# An antibody interface with a DUF2283 protein

A surface that mixes carboxylates with hydrophobic side chains poses a chemical problem: covering nonpolar groups is favorable, but stripping water from neighboring charges is costly. The site studied here, on a DUF2283 domain-containing protein from Acidilobus, presented this mixture to an antibody Fv. All structures were predicted, and all outcomes were scored from those models, not measured.

Target: MQGAGEGYPRKLVIGDINNMWIEYDKQSDTLYIGFSDKEAEESFMLDDGTIVNVSGDELISIVIQNASSRLNL

Starting Fv: VH: QVQLVQSGAEVKKPGASVKVSCKAFGYIFITNHIHWVRQAPGQGLEWVGWILPLNGTTKYAQKFQGRVTMTRDTSISTAYMELSRLRSDDTAVYYCARDKRNRGRHALDVWGQGTMVTVSS VL: DIQMTQSPSSVSASVGDRVTIACRASQDIDSYLNWYQQRPGKAPQLLIYAASKLYSGVPSRFSGSGSGTDFTLTINSLQPEDFATYYCQQTYDSSLTFGGGTKLEIK

The two are predicted to dock like this:
């Protein structure tokens, strides 16, 4: 499975929900949602510029660009 | 294996500029800040600034504001630091380091090997 | 900028000793403090983040403690490879300041 737009369904798992954290970086206007401390192996950019970082089927992090305008921060 | 590999040593005259490169391997380059830290011979560590490769946003230490420019080329996973109007007290080893943001905290967990920049008349 | 003061500037100790190194911030920085080890001729390496959290792969003889303005790095049962300079760094504000370093020499 490679990048967004492949015709193959992909389910992602969260290894331990209690490891979740969220942080807004005001200087870069970037919102980080972390699910694991593991190294991500692949990165996907969604149509809205959101980055999804994964290791196999495990969700590692989600990174949201231009977060202040999109989330009224 | 995560690593950062920097360009080789430079010798410059006062007033010149130097551009140091830092190529990333084995991790997702665009979502992790790259910091630059320098160390003059026999001295401590001094933070220079960071860049977020995703969008090119930078933050510079006040001391370097106006003399330093940090850029990146995401197609080759490489960050750059350029320091202008060099002086003899800019002689130092310049390190790049990855910020992994561990549970929302800054943490410089992977460092390049360093680039010696010597500024002499 | 937040000033970070390390003490002592150097220390000599024997293999097997317990060594403590202090770092003081000029203002309350909560637990936003990291510790790095730098062996001679090498790049720094992360030891401790968030004042007390041990980075992956770091030996358990290293520990960090403190919050607010006063922080301590402790090395239990000092080993020969621990000969190095140790730096603290605040990550509380955007100045990201390092301490001046503490050189650890093995007797």
């Amino acid at each position: 499975m490679q990048g967004a737009g492949e015709g193959y369904p992909r389910k992602l798992v969260i290894g331990d929900i209690n490891n979740m954290w969220i942080e807004y970086d005001k200087q870069s206007d970037t919102l980080y949602i972390g699910f694991s401390d593991k190294e991500a192996e692949e990165s996907f950019m969604l149509d809205d510029g959101t980055i999804v970082n994964v290791s196999g089927d495990e969700l590692i992090s989600i990174v949201i660009q231009n977060a202040s305008s999109r989330l009224n921060l | 294996q995560v690593q950062l590999v920097q360009s080789g040593a430079e010798v410059k005259k006062p007033g010149a500029s130097v551009k140091v490169s830092c190529k990333a391997f084995g991790y997702i380059f665009i979502t992790n800040h790259i910091h630059w830290v320098r160390q003059a011979p026999g001295q401590g560590l001094e933070w220079v600034g960071w860049i977020l490769p995703l969008n090119g946003t930078t933050k510079y230490a006040q001391k370097f504001q106006g003399r330093v420019t940090m850029t990146r080329d995401t197609s080759i996973s490489t960050a750059y630091m350029e320091l202008s109007r060099l002086r003899s007290d800019d002689t130092a080893v310049y390190y790049c380091a990855r910020d992994k943001r561990n549970r929302g905290r800054h943490a410089l967990d992977v460092w390049g090997q360093g680039t010696m920049v010597t500024v002499s008349s | 900028d937040i000033q970070m003061t390390q003490s002592p500037s150097s220390v000599s100790a024997s293999v097997g000793d317990r060594v403590t190194i202090a770092c003081r911030a000029s203002q309350d920085i909560d637990s936003y403090l990291n510790w790095y080890q730098q062996r001679p001729g090498k790049a720094p390496q992360l030891l401790i983040y968030a004042a007390s959290k041990l980075y992956s792969g770091v030996p358990s003889r290293f520990s960090g403690s403190g919050s607010g303005t006063d922080f301590t790095l402790t090395i239990n049962s000092l080993q020969p490879e621990d000969f190095a300079t140790y730096y603290c760094q605040q990550t509380y504000d955007s100045s990201l300041t390092f301490g001046g370093g503490t050189k650890l020499e093995i007797k």

HC and LC denote the antibody's heavy and light chains, numbered sequentially along each. Residues without a chain label belong to the target.

The starting contacts came from the HC, with none from the LC. HC Thr31 packed against Ile51 and Val63 and hydrogen-bonded to Asn53. CDR-H2 met Ile51, Gln65 and the loop bearing Gln27, while the basic CDR-H3 faced Trp21, Tyr32 and several acidic residues. Each step began from the running best, and only edits that improved on it were carried forward.

## CDR-H1 and the target strands

Step 1 applied HC H33S to a histidine that hydrogen-bonded to Asp25. The variant was superior by the score and became the running best. Serine made no lasting contact, but HC Arg101 gained a salt bridge to Asp25. The smaller residue may have given a charged partner access to that carboxylate.

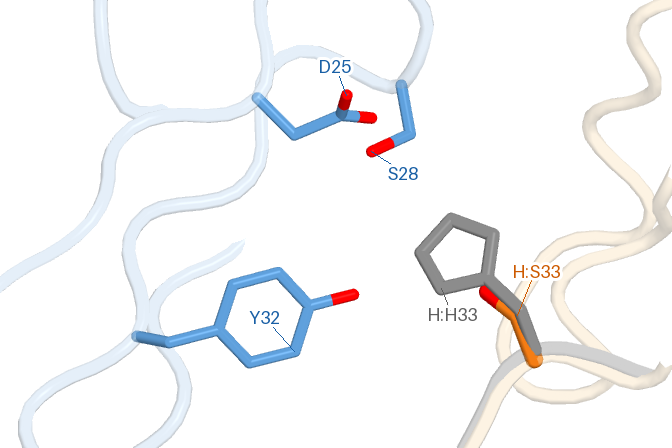
HC H33S is shown with the old side chain in gray, the new in orange, and target Asp25, Ser28 and Tyr32 in blue. Only one of the repeated predictions is pictured each time, with dashes for its possible hydrogen bonds; a bond that most other predictions lack is treated as absent in the text.

In step 2, HC I28M replaced an isoleucine resting against Ala40, Glu42 and Ser43. Predicted affinity was lower. Methionine touched the same residues, while HC Arg103 lost a hydrogen bond to the Asn18 backbone. The local contacts did not explain the decline, although a flexible methionine generally costs more to immobilize.

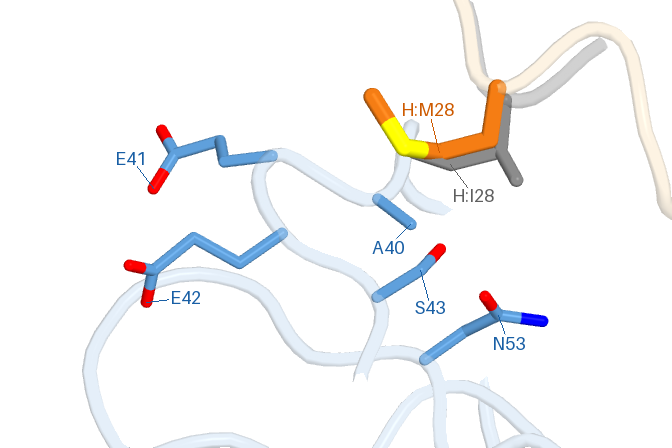
HC I28M is shown near target Ala40, Glu42 and Ser43.

## The CDR-H3 tip and the Ile51 patch

Step 3, HC R103G, removed a side chain from a residue that packed against Asn19 and Trp21 and hydrogen-bonded to the backbone of Asn18, Asn19 and Met20. The calculation favored the edit, and it was kept. The glycine backbone bonded to Asp37, and HC Asn102 settled against that residue, although HC Arg101 lost its bridge to Asp25. Glycine probably permitted a loop shape worth more than the contacts surrendered.

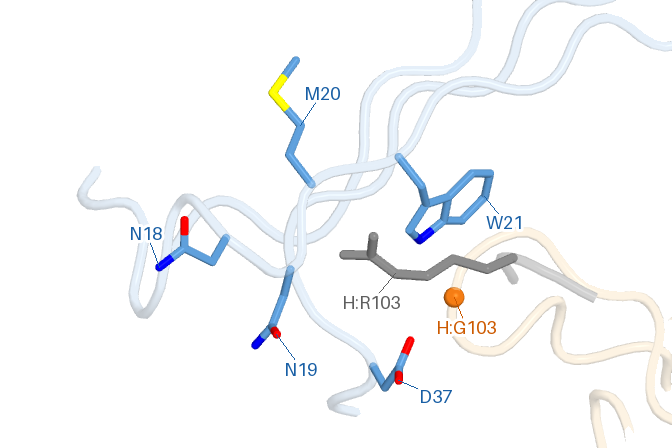
HC R103G appears with target Asn18, Asn19, Met20, Trp21 and Asp37.

HC L54Q, in step 4, altered a CDR-H2 leucine lying against Ile51 and Gln65. This variant was far inferior by the score. Glutamine retained only the Ile51 contact, and HC Thr31 lost its hold on Ile51, Asn53 and Val63, though HC Ile28 gained Glu41. A polar amide probably suited this hydrophobic patch poorly and unsettled the neighboring loop.

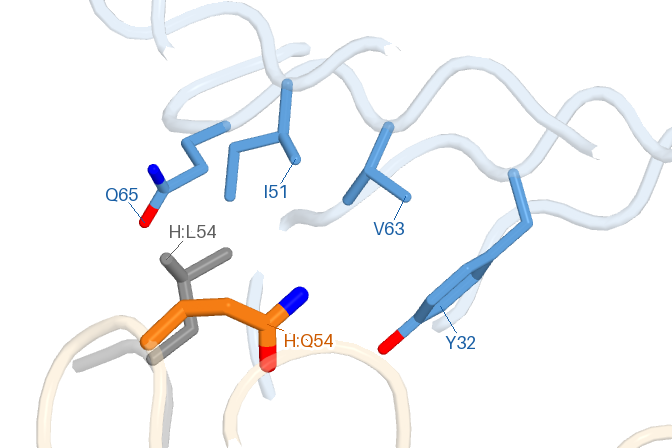
HC L54Q is drawn with target Tyr32, Ile51, Val63 and Gln65.

Step 5 introduced HC G104I where glycine only grazed Trp21 and Glu23. The calculation disfavored it. Isoleucine scarcely reached Glu23, the backbone bond of HC Gly103 switched from Asp37 to Glu23, and HC Asn102 left Asp37. The branched side chain apparently redirected the loop without adding useful packing.

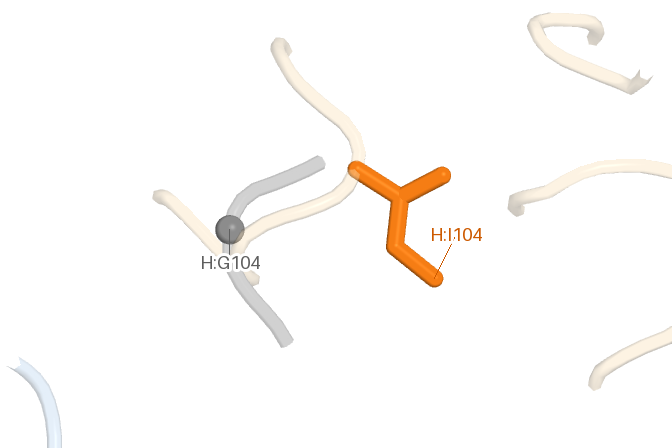
HC G104I is shown with the old binder laid onto the new pose and no target residue near enough to draw.

Step 6, HC G103A, added a methyl group to the glycine whose backbone bonded to Asp37. Predicted affinity fell. Alanine lay against Asp25 and Tyr32 instead, HC Asn102 moved from Asp37 to Tyr32, and HC Arg101 lost Tyr32. HC Lys100 gained packing with Asp37 and a salt bridge to Glu39, but even one methyl seemed to impose a less suitable loop arrangement.

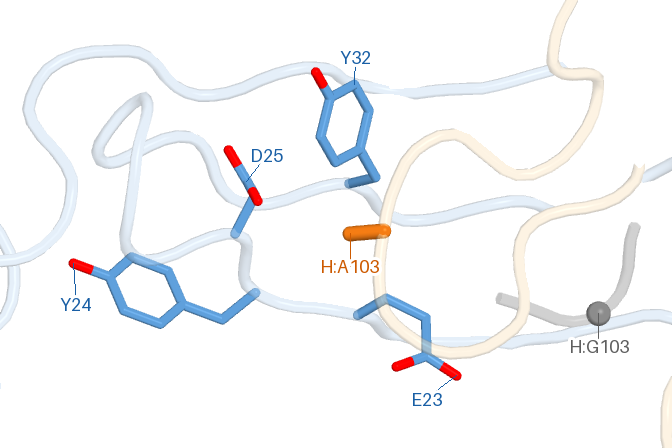
HC G103A appears beside target Glu23, Asp25 and Tyr32.

## The edge from Glu39 to Ser43

Step 7 combined HC Y27V and HC R98L. The tyrosine had only brushed Glu39, whereas the arginine formed a salt bridge with it. The pair was strongly disfavored by the calculation. Valine still brushed Glu39, but leucine made no stable contact. HC Lys100 traded its bond to the Asp37 backbone for a bridge to Glu39, and HC Asn102 also left Asp37. Losing the arginine's charge was a plausible cause, though neither edit was tested alone.

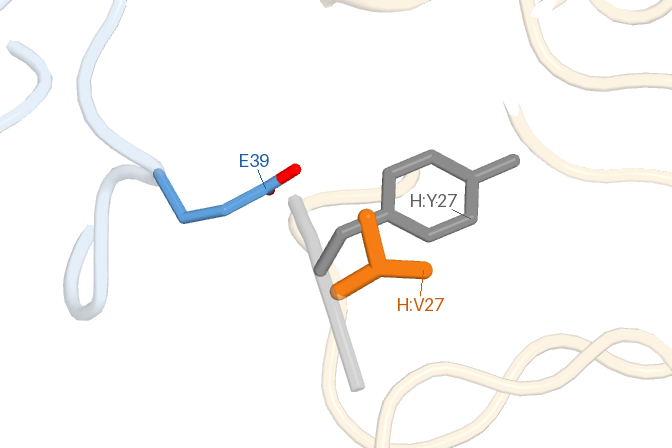
HC Y27V is shown with target Glu39.

In step 8, HC I28V shortened the isoleucine that touched Ala40, Glu42 and Ser43. Predicted affinity was essentially unchanged, so isoleucine stayed. Valine contacted only Ala40. Together with the methionine result, this suggested that a compact, β-branched shape mattered more here than reach.

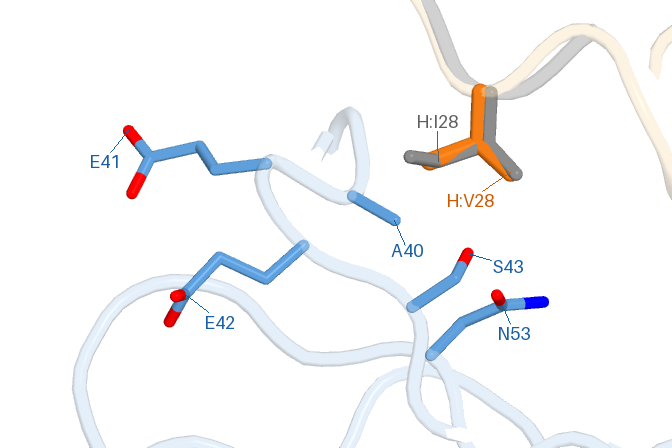
HC I28V is drawn near target Ala40, Glu42 and Ser43.

Step 9 made the edit HC I30D at an isoleucine in marginal contact with Ser43 and Ile51. The variant was about equal by the score and was not retained. Aspartate had no persistent partner, and this peripheral position probably let its charge remain in water.

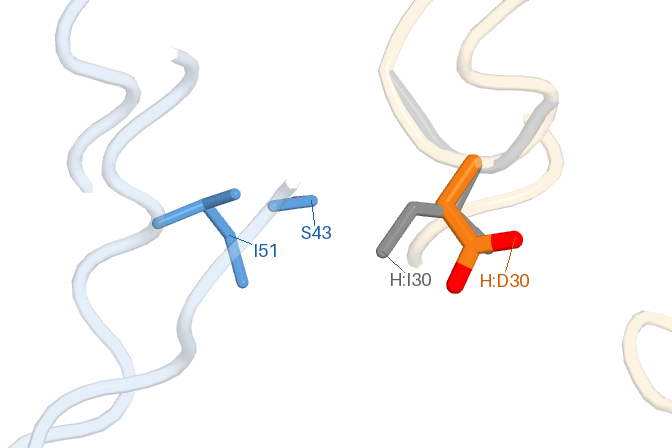
HC I30D appears with target Ser43 and Ile51.

## The aromatic strands and the Gln27 loop

Step 10 paired HC R101M with HC R105F. HC Arg101 had packed against Trp21 and Tyr32 and formed a salt bridge with Glu23, while HC Arg105 had no regular contact. Predicted affinity was higher, and both edits entered the running best. Methionine lay against Trp21, Glu23 and Tyr32, and phenylalanine did not engage the target. Methionine may have covered the rings without the cost of desolvating a charge, but an indirect contribution from phenylalanine could not be excluded.

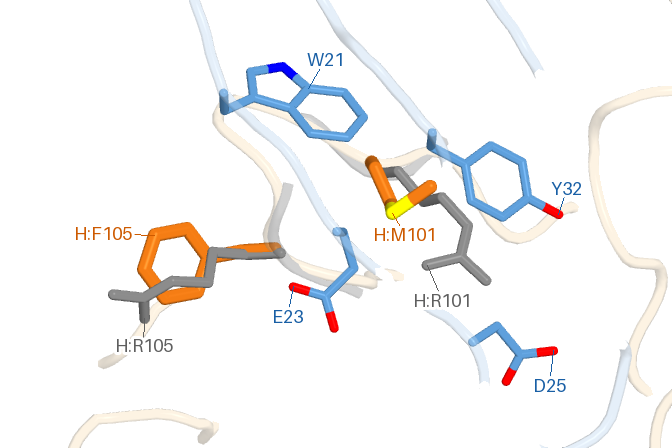
HC R101M and HC R105F are shown with target Trp21, Glu23, Asp25 and Tyr32.

In step 11, HC W50Y changed a tryptophan resting on Gln27, and HC G103K changed the glycine bonded to Asp37. The result was inferior by the score. Tyrosine still met Gln27, and lysine kept the backbone bond while adding a salt bridge to Asp37, but HC Asn102 lost its packing there. The smaller ring, a more restricted loop, or both may have outweighed the new charge pair.

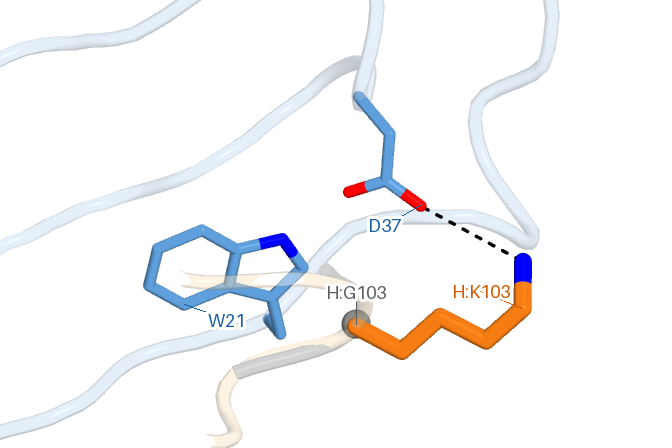
HC G103K is drawn with target Trp21 and Asp37.

Step 12 brought together HC K59W, at a lysine touching Gln27, and HC G104F, at the glycine skimming Trp21 and Glu23. Predicted affinity was much lower. Tryptophan maintained the Gln27 contact, but phenylalanine found no steady partner. HC His106 replaced HC Met101 against Glu23, and HC Gly103 lost its Asp37 bond. As in step 5, bulk at HC 104 may have distorted the loop, although the paired edits left the cause uncertain.

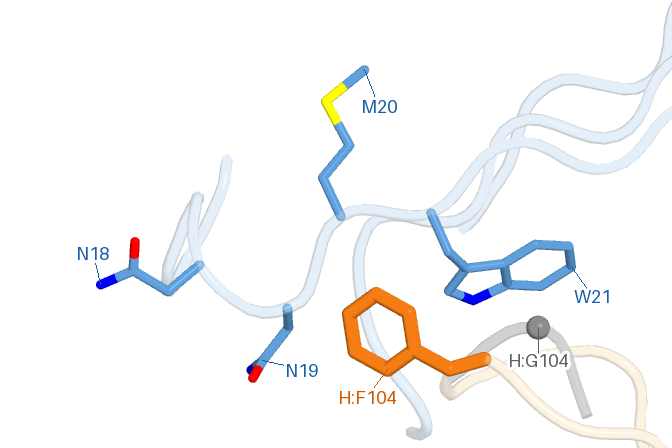
HC G104F appears with target Asn18, Asn19, Met20 and Trp21.

## CDR-H2 and its neighboring loops

Step 13, HC L54A, trimmed the leucine that packed against Ile51 and Gln65. The calculation strongly disfavored this edit. Alanine made only glancing contact with Met45, Ile51 and Gln65. HC Thr31 lost Asn53 and Val63, and HC Thr57 lost Gln27. New contacts, including a hydrogen bond from HC Asn55 to Gln65, did not compensate. With step 4, this implied that both the size and the nonpolar character of leucine mattered.

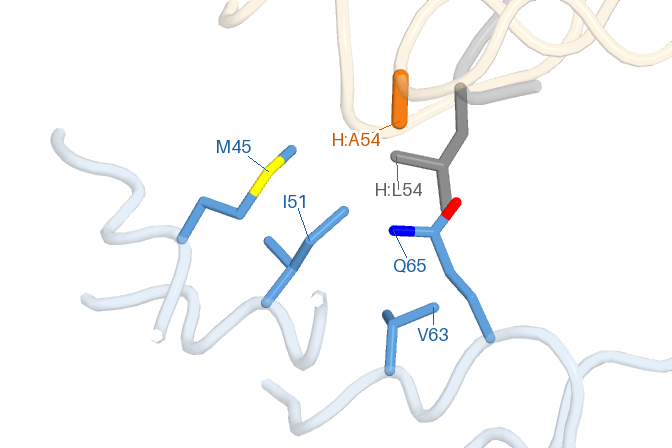
HC L54A is shown among target Met45, Ile51, Val63 and Gln65.

Step 14 combined HC W50K, at the tryptophan against Gln27, with HC L52Q, at a leucine lightly touching Ser28, Thr30 and Tyr32. By the score, the variant was far inferior. Lysine failed to hold Gln27, and HC Thr31 lost Ile51, Asn53 and Val63. Hydrogen bonds formed from HC Gln52 to Tyr32 and from HC His106 to Glu23, but apparently could not repay the lost packing. Either edit could have contributed.

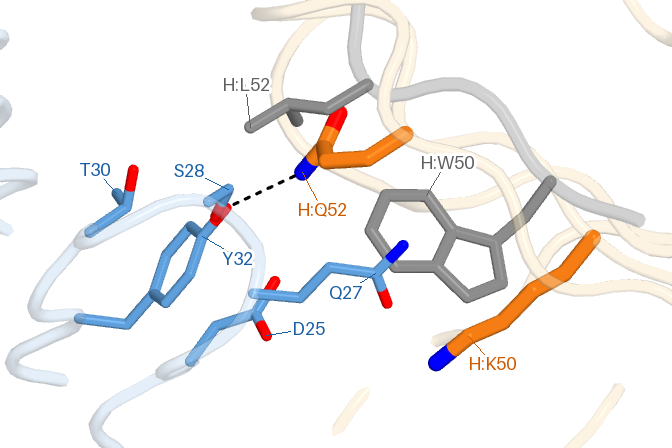
HC W50K and HC L52Q appear with target Gln27, Ser28, Thr30 and Tyr32.

In step 15, HC G103R restored the starting arginine in place of the glycine bonded to Asp37. Predicted affinity dropped sharply. Arginine hydrogen-bonded to Asn19 and lay against Asn19 and Trp21, while HC His106 engaged Glu23. The backbone bond to Asp37 was gone, supporting the inference that glycine allowed a more favorable loop shape.

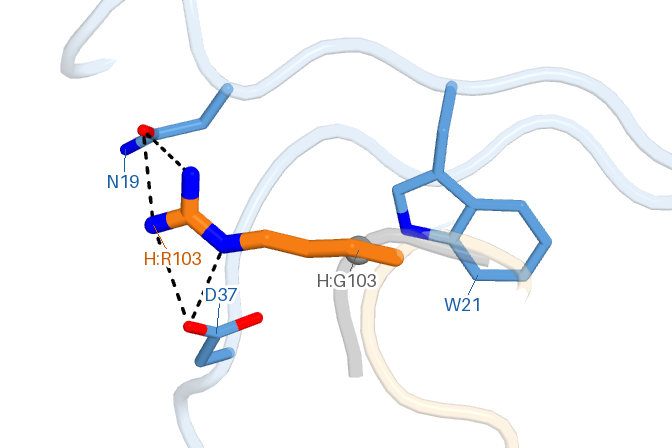
HC G103R is drawn with target Asn19, Trp21 and Asp37.

Step 16 joined HC I30Y and HC K100N. The isoleucine had just reached Ser43 and Ile51, and the lysine had hydrogen-bonded to the Asp37 backbone. The combination was heavily disfavored by the calculation. Tyrosine packed against Ser43 and Ile51 and bonded to Ser43, but asparagine made no lasting contact. HC Thr31 lost its Asn53 bond, and HC Asn102 left Asp37. Crowding by the ring and loss of the long, charged lysine were both possible causes.

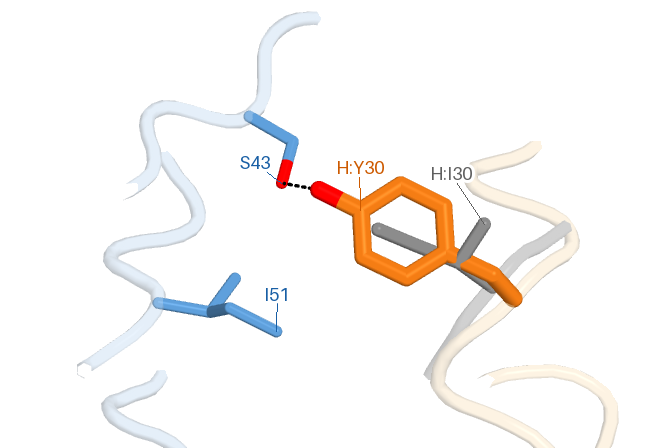
HC I30Y is shown beside target Ser43 and Ile51.

HC W50L, in step 17, replaced the tryptophan against Gln27 with no accompanying edit. Predicted affinity was far lower. Leucine did not maintain target contact, although HC Lys59 gained a salt bridge to Asp25. A broad aromatic face probably supported Gln27 in a way the smaller aliphatic group could not.

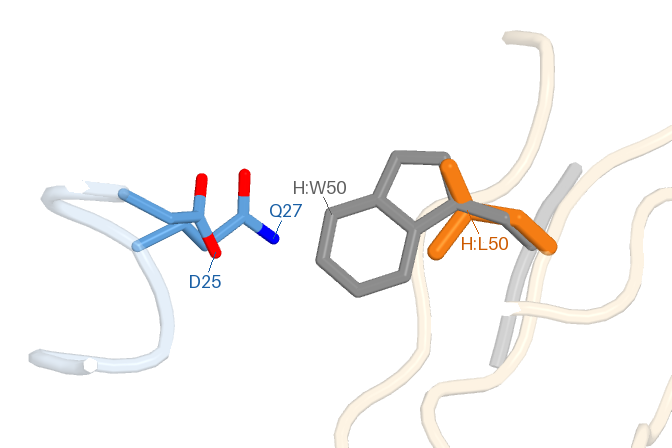
HC W50L appears with target Asp25 and Gln27.

Step 18 applied HC G103V to the glycine whose backbone bonded to Asp37. The variant was greatly inferior by the score. Its placement on the target was too uncertain for contacts to be assigned. Valine restricts backbone geometry, so the result was consistent with a need for glycine's conformational freedom.

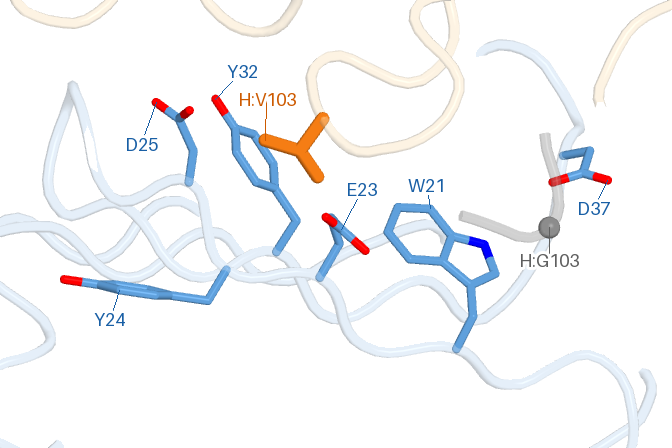
The HC G103V variant is laid onto the earlier design's pose, with target Trp21, Glu23, Asp25, Tyr32 and Asp37.

## The complete interface

The best design overall was that of step 10, carrying HC H33S, HC R101M, HC R103G and HC R105F. Its predicted affinity was far higher than that of the starting Fv, and its interface was modelled with confidence.

Final Fv: VH: QVQLVQSGAEVKKPGASVKVSCKAFGYIFITNSIHWVRQAPGQGLEWVGWILPLNGTTKYAQKFQGRVTMTRDTSISTAYMELSRLRSDDTAVYYCARDKMNGGFHALDVWGQGTMVTVSS VL: DIQMTQSPSSVSASVGDRVTIACRASQDIDSYLNWYQQRPGKAPQLLIYAASKLYSGVPSRFSGSGSGTDFTLTINSLQPEDFATYYCQQTYDSSLTFGGGTKLEIK

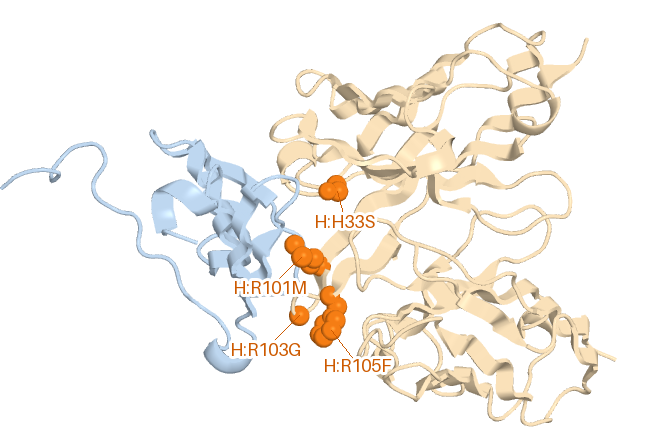
The final complex is shown with the target in pale blue, the binder in pale orange, and side chains that differ from the start as orange spheres.

The predictions favored hydrophobic packing supported by well-placed polar groups. They preferred leucine at HC 54 against Ile51, alongside HC Thr31 on Ile51, Asn53 and Val63, and tryptophan at HC 50 against Gln27. Isoleucine or valine suited HC 28, and a small serine suited HC 33. At the CDR-H3 tip they favored glycine at HC 103 and HC 104, apparently so that the backbone could reach Asp37.

Evidence from paired edits was less direct. It supported methionine at HC 101 over Trp21 and Tyr32, accompanied by phenylalanine at HC 105, and basic residues at HC 98 and HC 100 facing Glu39 and Asp37.

The predictions argued against adding side chains at the two glycines, making HC 54 small or polar, and removing the aromatic ring at HC 50. They also disfavored several variants that gained a hydrogen bond or salt bridge while disturbing the contacts of HC Thr31 or drawing CDR-H3 away from Asp37.